# Designing an antibody Fv against ribosomal protein uS17

The target is uS17, a protein of the small ribosomal subunit of Mycoplasmoides gallisepticum. The site combines its basic N-terminal segment with neighbouring strands that carry hydrophobic side chains.

Target sequence: MRNSRKVLMGVVVSDKMQKTATVKVESKNRHPFYHKLVISHKKYHVHNEEGENAAKVGDKVLIMETRPLSATKRWRIAKIIERAK

Starting design: VH: QVQLVESGGGVVRPGRSLRLSCAASGFTFSSYDMNWVRQAPGKGLEWVAYIRYDGSKKYYRDSVKGRFTISRDDSKNTLYLQMNSLRTEDTAVYYCARADVFEFSPDYYAQTMDVWGLGTTVTVSS VL: DIVMTQSPLSLSVTPGEPASISCRSSQSLSSYYGNLAVDWYLQKPGHSPQLLIYLVSAQSSGVPDRFSGSGSGTEYTLKISRVEAEDVGVYYCMQSDPKSVTFGQGTKLEIK

Predicted structure:
């Protein structure tokens, strides 16, 4: 098993929980038989810093897997790509 | 705890060969991509070679392609660099470095060298 | 091949004062992934390099908060908010491409 961390891009859709943001990640796939574009969304509960560097609703962010967790996988904000206006 | 120790450096004449070893301990070696990085006396860091955790991909800086071969033996927790046709410009301290990998897509990823060895010195001179 | 160009190459700083080191890439990195493949390393005198900052702005474990990284496009910056004597050494930026890795030429930081 390779030691690697996946990185996903999404938009913060909730920041109301303590030290936690909800990030919505979109993926687009074409179904091989139906020739239809399939858009899916997945929400991730991610660790969010506090203070001026905290991610806020509307921010475009990168999230990454938090590596050393045992039974529960977790994500955290890796970078705020673009602040919401 | 997590440790990388290089060996196999020495003084050799141009055109000769050396094989460097890097012994890994304190982590699951077979799960990590690895690099060699060198530093000539009084100069900066220069990447030399990369090997994927499963050995399926190897990359080299252009100046060493065809002369150097990176390899790994996971049963011995050891990374190797076979250096053939050595030149005076290969004179350097050679470090092995463990990579932490960030996958953005199947075709695009970044690496970060989070653990470095102590280095082994290679001197190529007449 | 992406070239990483650091400036300044040498820096002399009074303890307690800020320092800033720039790194410029010869071409813009991937726009969709935010130019994340940029690291900063410190090599203290007589020591192996050590990771300070990865993914442009993430601090490595055990790195003091006074170190921060930023940047996008072709311009990246390492800042030290208050230089201490233990910060002496040579700082390198690094870019990783899927098939190659390049370091900047290094910035030597001295106290005084």
């Amino acid at each position: 098993m390779r030691n690697s961390r996946k990185v996903l891009m999404g938009v913060v859709v909730s920041d109301k929980m303590q030290k936690t943001a909800t990030v919505k990640v979109e993926s687009k796939n074409r179904h091989p038989f139906y020739h239809k574009l399939v858009i899916s969304h997945k929400k991730y509960h991610v660790h969010n810093e506090e203070g001026e560097n905290a991610a806020k609703v509307g921010d475009k962010v990168l999230i990454m897997e938090t590596r050393p967790l045992s039974a529960t996988k977790r994500w955290r904000i890796a970078k705020i790509i673009e602040r919401a206006k | 705890q997590v440790q990388l120790v290089e060996s196999g450096g020495g003084v050799v004449r141009p055109g000769r060969s050396l094989r460097l070893s890097c012994a890994a301990s304190g982590f699951t070696f077979s799960s990590y991509d690895m690099n060699w990085v060198r530093q000539a006396p009084g100069k900066g860091l220069e990447w030399v070679a990369y090997i994927r955790y499963d050995g399926s991909k190897k990359y080299y800086r252009d100046s060493v392609k065809g002369r150097f071969t990176i390899s790994r033996d996971d049963s011995k927790n050891t990374l190797y660099l076979q250096m053939n046709s050595l030149r005076t410009e290969d004179t350097a301290v050679y470090y092995c470095a463990r990579a932490d990998v960030f996958e953005f897509s199947p075709d695009y990823y970044a690496q970060t060298m989070d653990v470095w060895g102590l280095g082994t010195t290679v001197t190529v001179s007449s | 091949d992406i070239v990483m160009t650091q400036s300044p190459l040498s820096l002399s700083v009074t303890p307690g004062e800020p320092a800033s080191i720039s790194c410029r890439s010869s071409q813009s990195l991937s726009s969709y992934y935010g130019n994340l493949a940029v690291d900063w390393y410190l090599q203290k005198p007589g020591h192996s390099p050590q990771l300070l900052i990865y993914l442009v702005s993430a601090q490595s474990s055990g790195v003091p908060d006074r170190f921060s990284g930023s940047g996008s496009g072709t311009e990246y910056t390492l800042k030290i908010s208050r230089v201490e004597a233990e910060d002496v050494g040579v700082y390198y930026c690094m870019q990783s491409d899927p098939k190659s890795v390049t370091f900047g030429q290094g910035t030597k930081l001295e106290i005084k």

Binder residues are marked VH or VL, target residues carry no chain label, and numbering is sequential along each chain. At the start, the VH loops surround the target's N-terminus, with CDR-H3 making backbone hydrogen bonds to Arg5 and Val7, while CDR-L1 rests against Met9 and Leu62.

All structures and binding outcomes here are computer predictions rather than measurements. Each mutant is built on and compared with the reference, the best design so far.

## VH Arg52→Trp / VH Asp100→Glu / VL Val101→Ala

Problem: What follows from an aromatic ring in CDR-H2, a longer acid in CDR-H3 and a smaller residue in CDR-L3?

Solution: This mutant is expected to be a slightly stronger binder and becomes the reference. VH Trp52 lies against Arg2, plausibly relieving repulsion between two arginines. VH Glu100 keeps the salt bridge to Arg5 but gives up the aspartate's bonds to Asn3 and Arg67. VL 101 has no lasting contact in either form, and VL Tyr54 gains one with Met64. No single mutation can be credited.

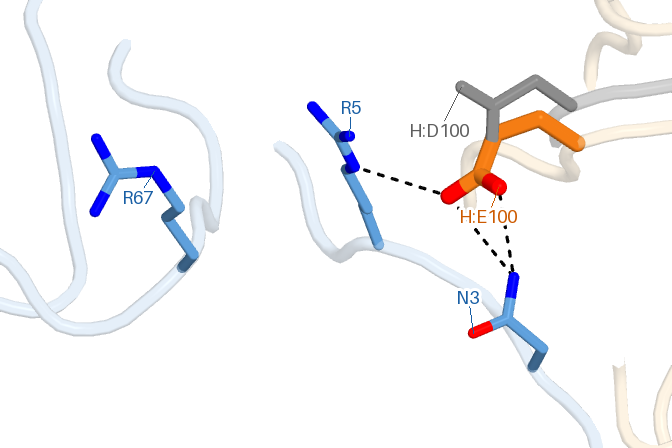
VH Asp100→Glu beside Asn3, Arg5 and Arg67, with the old side chain gray, the new one orange and target residues blue. Only one of the repeated predictions is pictured each time, with dashes for its possible hydrogen bonds; some don't hold up in repeat predictions, and the text doesn't count them.

## VH Tyr32→Ser / VH Trp52→Tyr / VH Glu100→His

Problem: How does the design fare with two smaller side chains and histidine in place of an acid?

Solution: A weaker binder is expected, so the reference stays. VH Ser32 only grazes Asn3, where tyrosine packs, while VH Tyr52 still covers Arg2. VH His100 hydrogen-bonds to Asn3 and Arg5 but forms no salt bridge. The new bonds may not repay the lost packing and charge pairing.

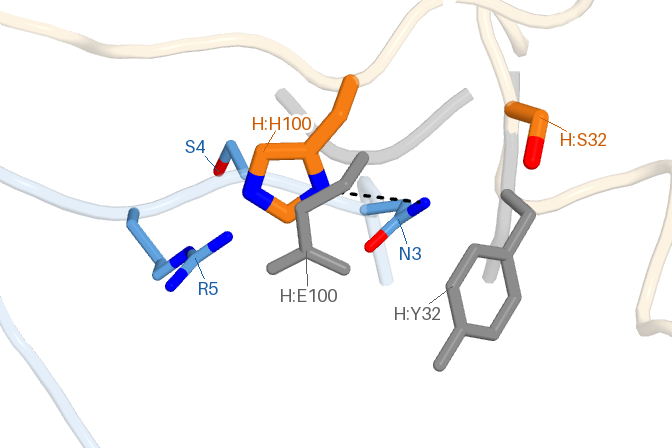
VH Glu100→His and VH Tyr32→Ser with Asn3, Ser4 and Arg5.

## VH Trp52→Arg / VH Thr112→Asp / VL Asn35→Asp

Problem: What if arginine returns to CDR-H2 alongside two new aspartates?

Solution: The result is expected to be a far weaker binder and is dropped. In the reference, VH Trp52 packs against Arg2, VL Asn35 brushes Lys79 and VH Thr112 has no stable contact. The mutant cannot be placed reliably, so renewed repulsion with Arg2 is only a possible cause.

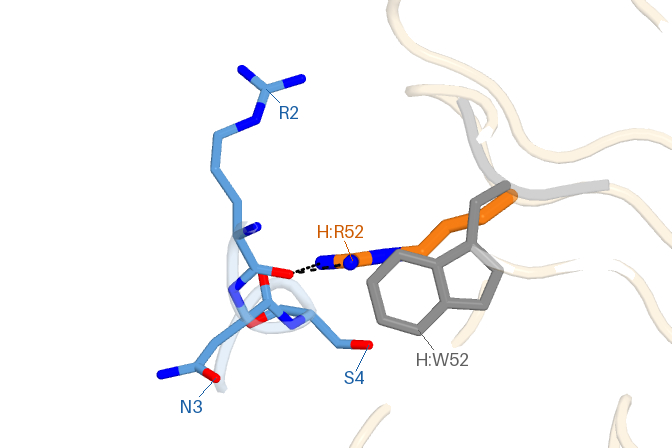
VH Trp52→Arg near Arg2, Asn3 and Ser4, with the old binder laid onto the new pose.

## VH Tyr53→Glu / VH Val101→Met / VL Tyr54→Phe

Problem: What comes of replacing two tyrosines and lengthening a CDR-H3 side chain?

Solution: This one is expected to be a weaker binder and is not kept. In the reference, VH Tyr53 covers Met1 and Arg2, VH Val101 fits against Arg2 and Ser4 while pairing with the Arg5 backbone, and framework residue VL Tyr54 meets Met64. The mutations may disturb this packing, but the new pose is too uncertain to show how.

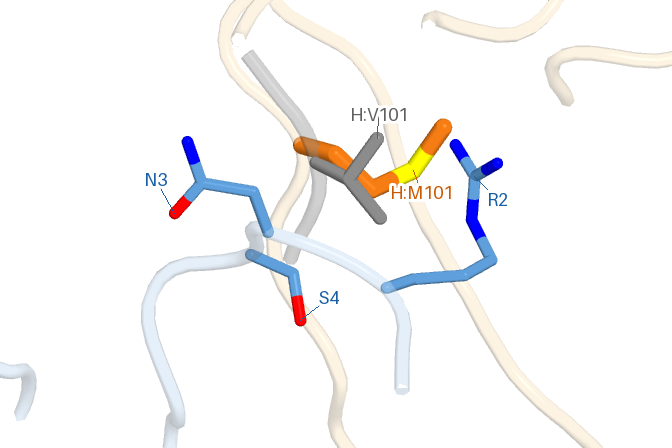
VH Val101→Met with Arg2, Asn3 and Ser4.

## VH Asp33→Gln / VH Trp52→Gln / VH Phe102→Arg

Problem: How do two glutamines and an arginine serve across the VH loops?

Solution: They are expected to give a much weaker binder, and the reference stands. The mutations remove an acid paired with Arg2, a ring lying on Arg2, and a phenylalanine nestled among Arg5, Val7 and Met64. No dependable pose emerges, though arginine seems ill suited to a patch that is both hydrophobic and positive.

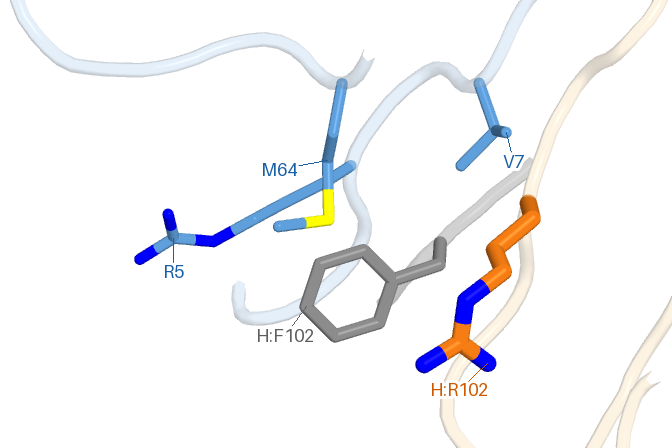
VH Phe102→Arg with Arg5, Val7 and Met64.

## VH Tyr32→Gln / VL Asn35→Trp / VL Leu36→Tyr

Problem: What do an amide in CDR-H1 and two aromatics in CDR-L1 do?

Solution: The mutant is expected to be a comparable binder and is not carried forward. VH Gln32 preserves the packing against Asn3. VL Trp35 reaches Leu62, whereas the asparagine just skims Lys79, but VL Tyr36 loses the leucine's contact with Leu62. One hydrophobic contact appears to replace another.

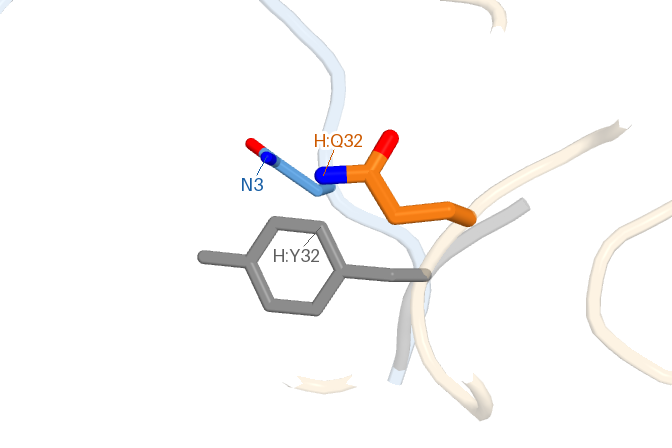
VH Tyr32→Gln beside Asn3.

## VL Ala58→Leu

Problem: What is the effect of a single larger aliphatic side chain in CDR-L2?

Solution: A stronger binder is expected, and this mutant becomes the reference. Alanine makes no lasting contact, while VL Leu58 reaches Ala78 on a target strand. VL Ser57 also gains a hydrogen bond to Lys79, and VL Tyr54 leaves Met64. The gain belongs to this one mutation, probably because leucine buries more nonpolar surface.

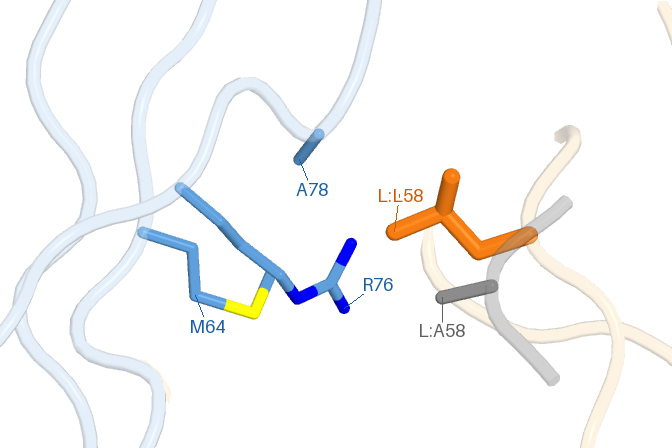
VL Ala58→Leu with Met64, Arg76 and Ala78.

## VH Trp52→Arg / VH Glu100→Asp / VL Val56→Ser

Problem: What happens when two VH positions revert and CDR-L2 gains a serine?

Solution: The combination is expected to be a weaker binder and is set aside. VH Arg52 again puts positive charge next to Arg2, a likely penalty. VH Asp100 retains the Arg5 salt bridge and adds a hydrogen bond to Asn3. VL Ser56 loses valine's faint touch on Lys79, and the bond from VL Ser57 to that lysine goes too.

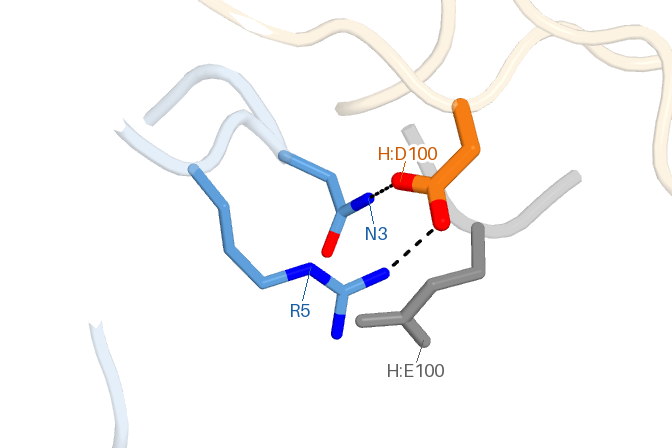
VH Glu100→Asp with Asn3 and Arg5.

## VH Ala110→Leu / VL Val56→Ala / VL Ser96→Asn

Problem: How does the design respond to size changes in CDR-H3, CDR-L2 and CDR-L3?

Solution: Binding is expected to be about the same, and the reference is retained. None of the new side chains holds onto the target, and of the old ones only VL Val56 grazes Lys79. Elsewhere, gains at Asn3, Met9 and Leu62 may offset losses at Met1, Lys6 and Lys79.

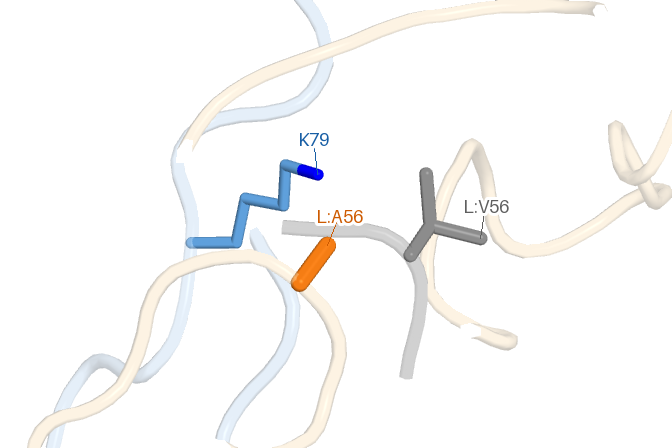
VL Val56→Ala near Lys79.

## VH Tyr32→Gln / VH Tyr53→Gln / VL Asn35→Gln

Problem: What does glutamine do at all three positions?

Solution: It is expected to make a weaker binder, which is discarded. VH Gln32 loses contact with Asn3 this time. VH Gln53 trades ring packing on Met1 and Arg2 for hydrogen bonds to the Met1 and Asn3 backbone, and VL 35 stays unengaged. Since an earlier mutant tolerates VH Gln32, losing the ring at VH 53 is a plausible but unproven cause.

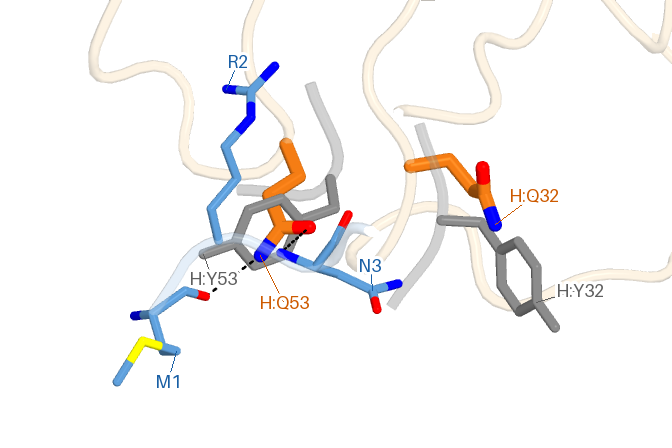
VH Tyr53→Gln and VH Tyr32→Gln with Met1, Arg2 and Asn3.

## VH Ala110→Leu / VH Thr112→Ser / VL Gln59→Arg

Problem: What results from two CDR-H3 mutations together with an arginine in CDR-L2?

Solution: This mutant is expected to be a stronger binder and takes over as the reference. None of the three positions touches the target steadily, before or after. Elsewhere, VH Tyr32 hydrogen-bonds to Asn3, VL Tyr32 meets Met9 and the VL Asn35 backbone bonds to Lys79, while CDR-H3 loses some packing on Lys6 and Val7. The effect seems indirect, and the contacts do not clearly explain it.

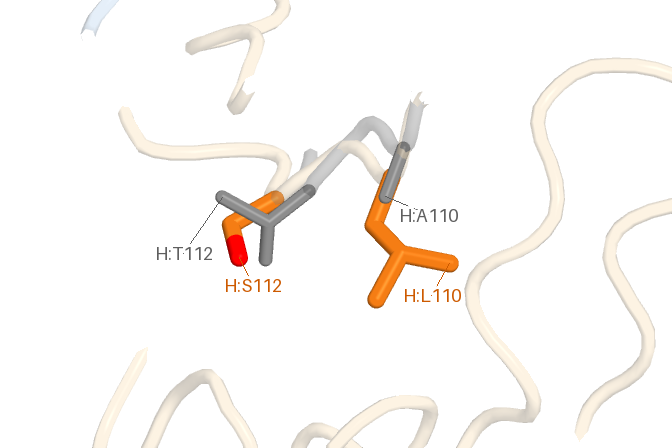
VH Ala110→Leu and VH Thr112→Ser, with no target residue close enough to draw.

## VH Trp52→Glu / VH Asp114→Gln / VL Leu58→Phe

Problem: What if CDR-H2 gains an acid, CDR-H3 loses one and CDR-L2 takes a ring?

Solution: An equally strong binder, roughly, is expected, so nothing is adopted. VH Glu52 replaces packing on Arg2 with a salt bridge, apparently a fair exchange. VL Phe58 touches Met64 as well as Ala78, but VL Leu36 leaves Leu62 and Lys79. VH 114 has no stable contact either way.

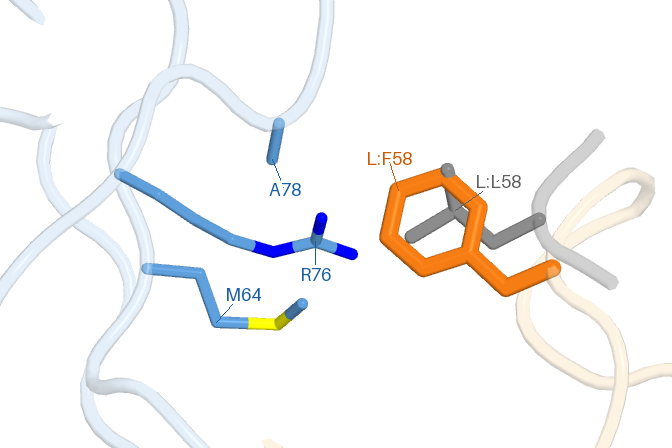
VL Leu58→Phe with Met64, Arg76 and Ala78.

## VH Asp33→Arg

Problem: What does reversing one charge in CDR-H1 do?

Solution: The mutant is expected to be a far weaker binder and is rejected. The salt bridge to Arg2 disappears, VH Arg33 finds no steady partner, and VH Trp52 also loses Arg2. This mutation alone accounts for the drop, which suggests that the acid anchors Arg2 among the aromatic rings.

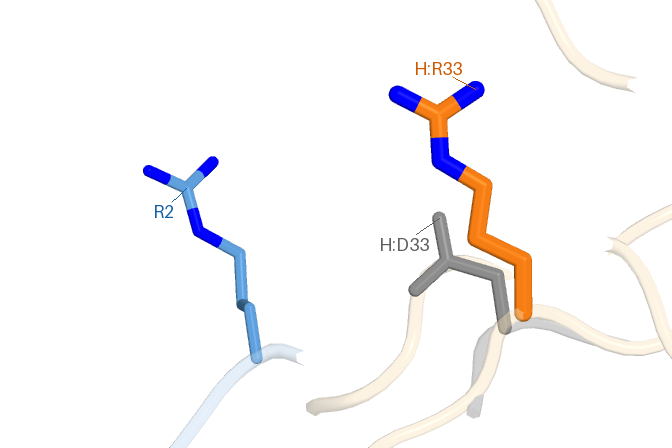
VH Asp33→Arg beside Arg2.

## VH Trp52→Glu / VH Glu103→Asp / VL Tyr32→Phe

Problem: How does glutamate in CDR-H2 combine with two conservative mutations?

Solution: Little change in binding is expected, and the reference remains. VH Glu52 again swaps packing for a salt bridge with Arg2. VH Asp103 keeps the backbone bonds to Arg5 and Val7 and adds a salt bridge to Lys6, with no evident net benefit. VL Phe32 sits on Met9 as tyrosine does, so the hydroxyl seems dispensable.

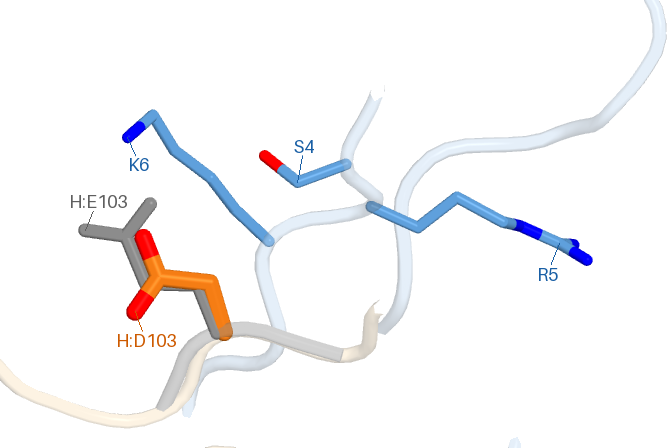
VH Glu103→Asp with Ser4, Arg5 and Lys6.

## The final design and what the target wants

The best design carries VH Arg52→Trp / VH Asp100→Glu / VH Ala110→Leu / VH Thr112→Ser / VL Ala58→Leu / VL Gln59→Arg / VL Val101→Ala. It is expected to be a far stronger binder than the start, and its interface is modelled with moderate confidence.

Final design: VH: QVQLVESGGGVVRPGRSLRLSCAASGFTFSSYDMNWVRQAPGKGLEWVAYIWYDGSKKYYRDSVKGRFTISRDDSKNTLYLQMNSLRTEDTAVYYCARAEVFEFSPDYYLQSMDVWGLGTTVTVSS VL: DIVMTQSPLSLSVTPGEPASISCRSSQSLSSYYGNLAVDWYLQKPGHSPQLLIYLVSLRSSGVPDRFSGSGSGTEYTLKISRVEAEDVGVYYCMQSDPKSATFGQGTKLEIK

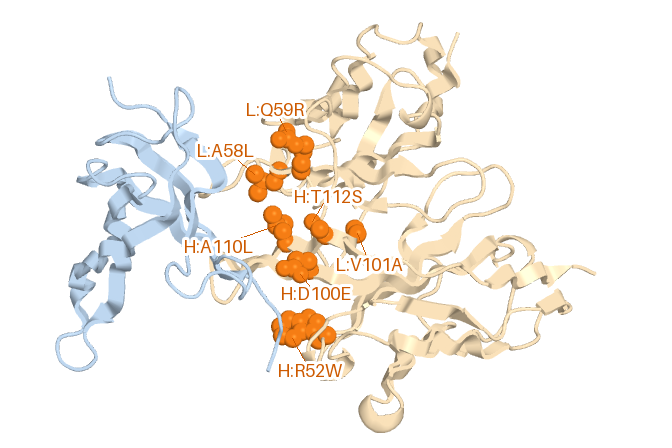
The final complex, with the target pale blue, the binder pale orange and side chains that differ from the start as orange spheres.

The predictions favor surrounding Arg2 with an acid at VH 33, tryptophan or glutamate at VH 52, and probably a ring at VH 53. VH Tyr32 and VH Glu100 supply hydrogen bonds to Asn3. VH 101 and VH 103 pair with the target's backbone, while phenylalanines at VH 102 and VH 104 cover Arg5, Met64 and Val7. Hydrophobic side chains at VL 32, VL 36 and VL 58 suit Met9, Leu62 and Ala78, with the clearest evidence for VL Leu58.

The predictions disfavor positive charge facing the basic N-terminal segment, most clearly at VH 33 and probably at VH 52 and VH 102. They also lean against giving up aromatic packing there for neutral polar side chains, even when new hydrogen bonds form.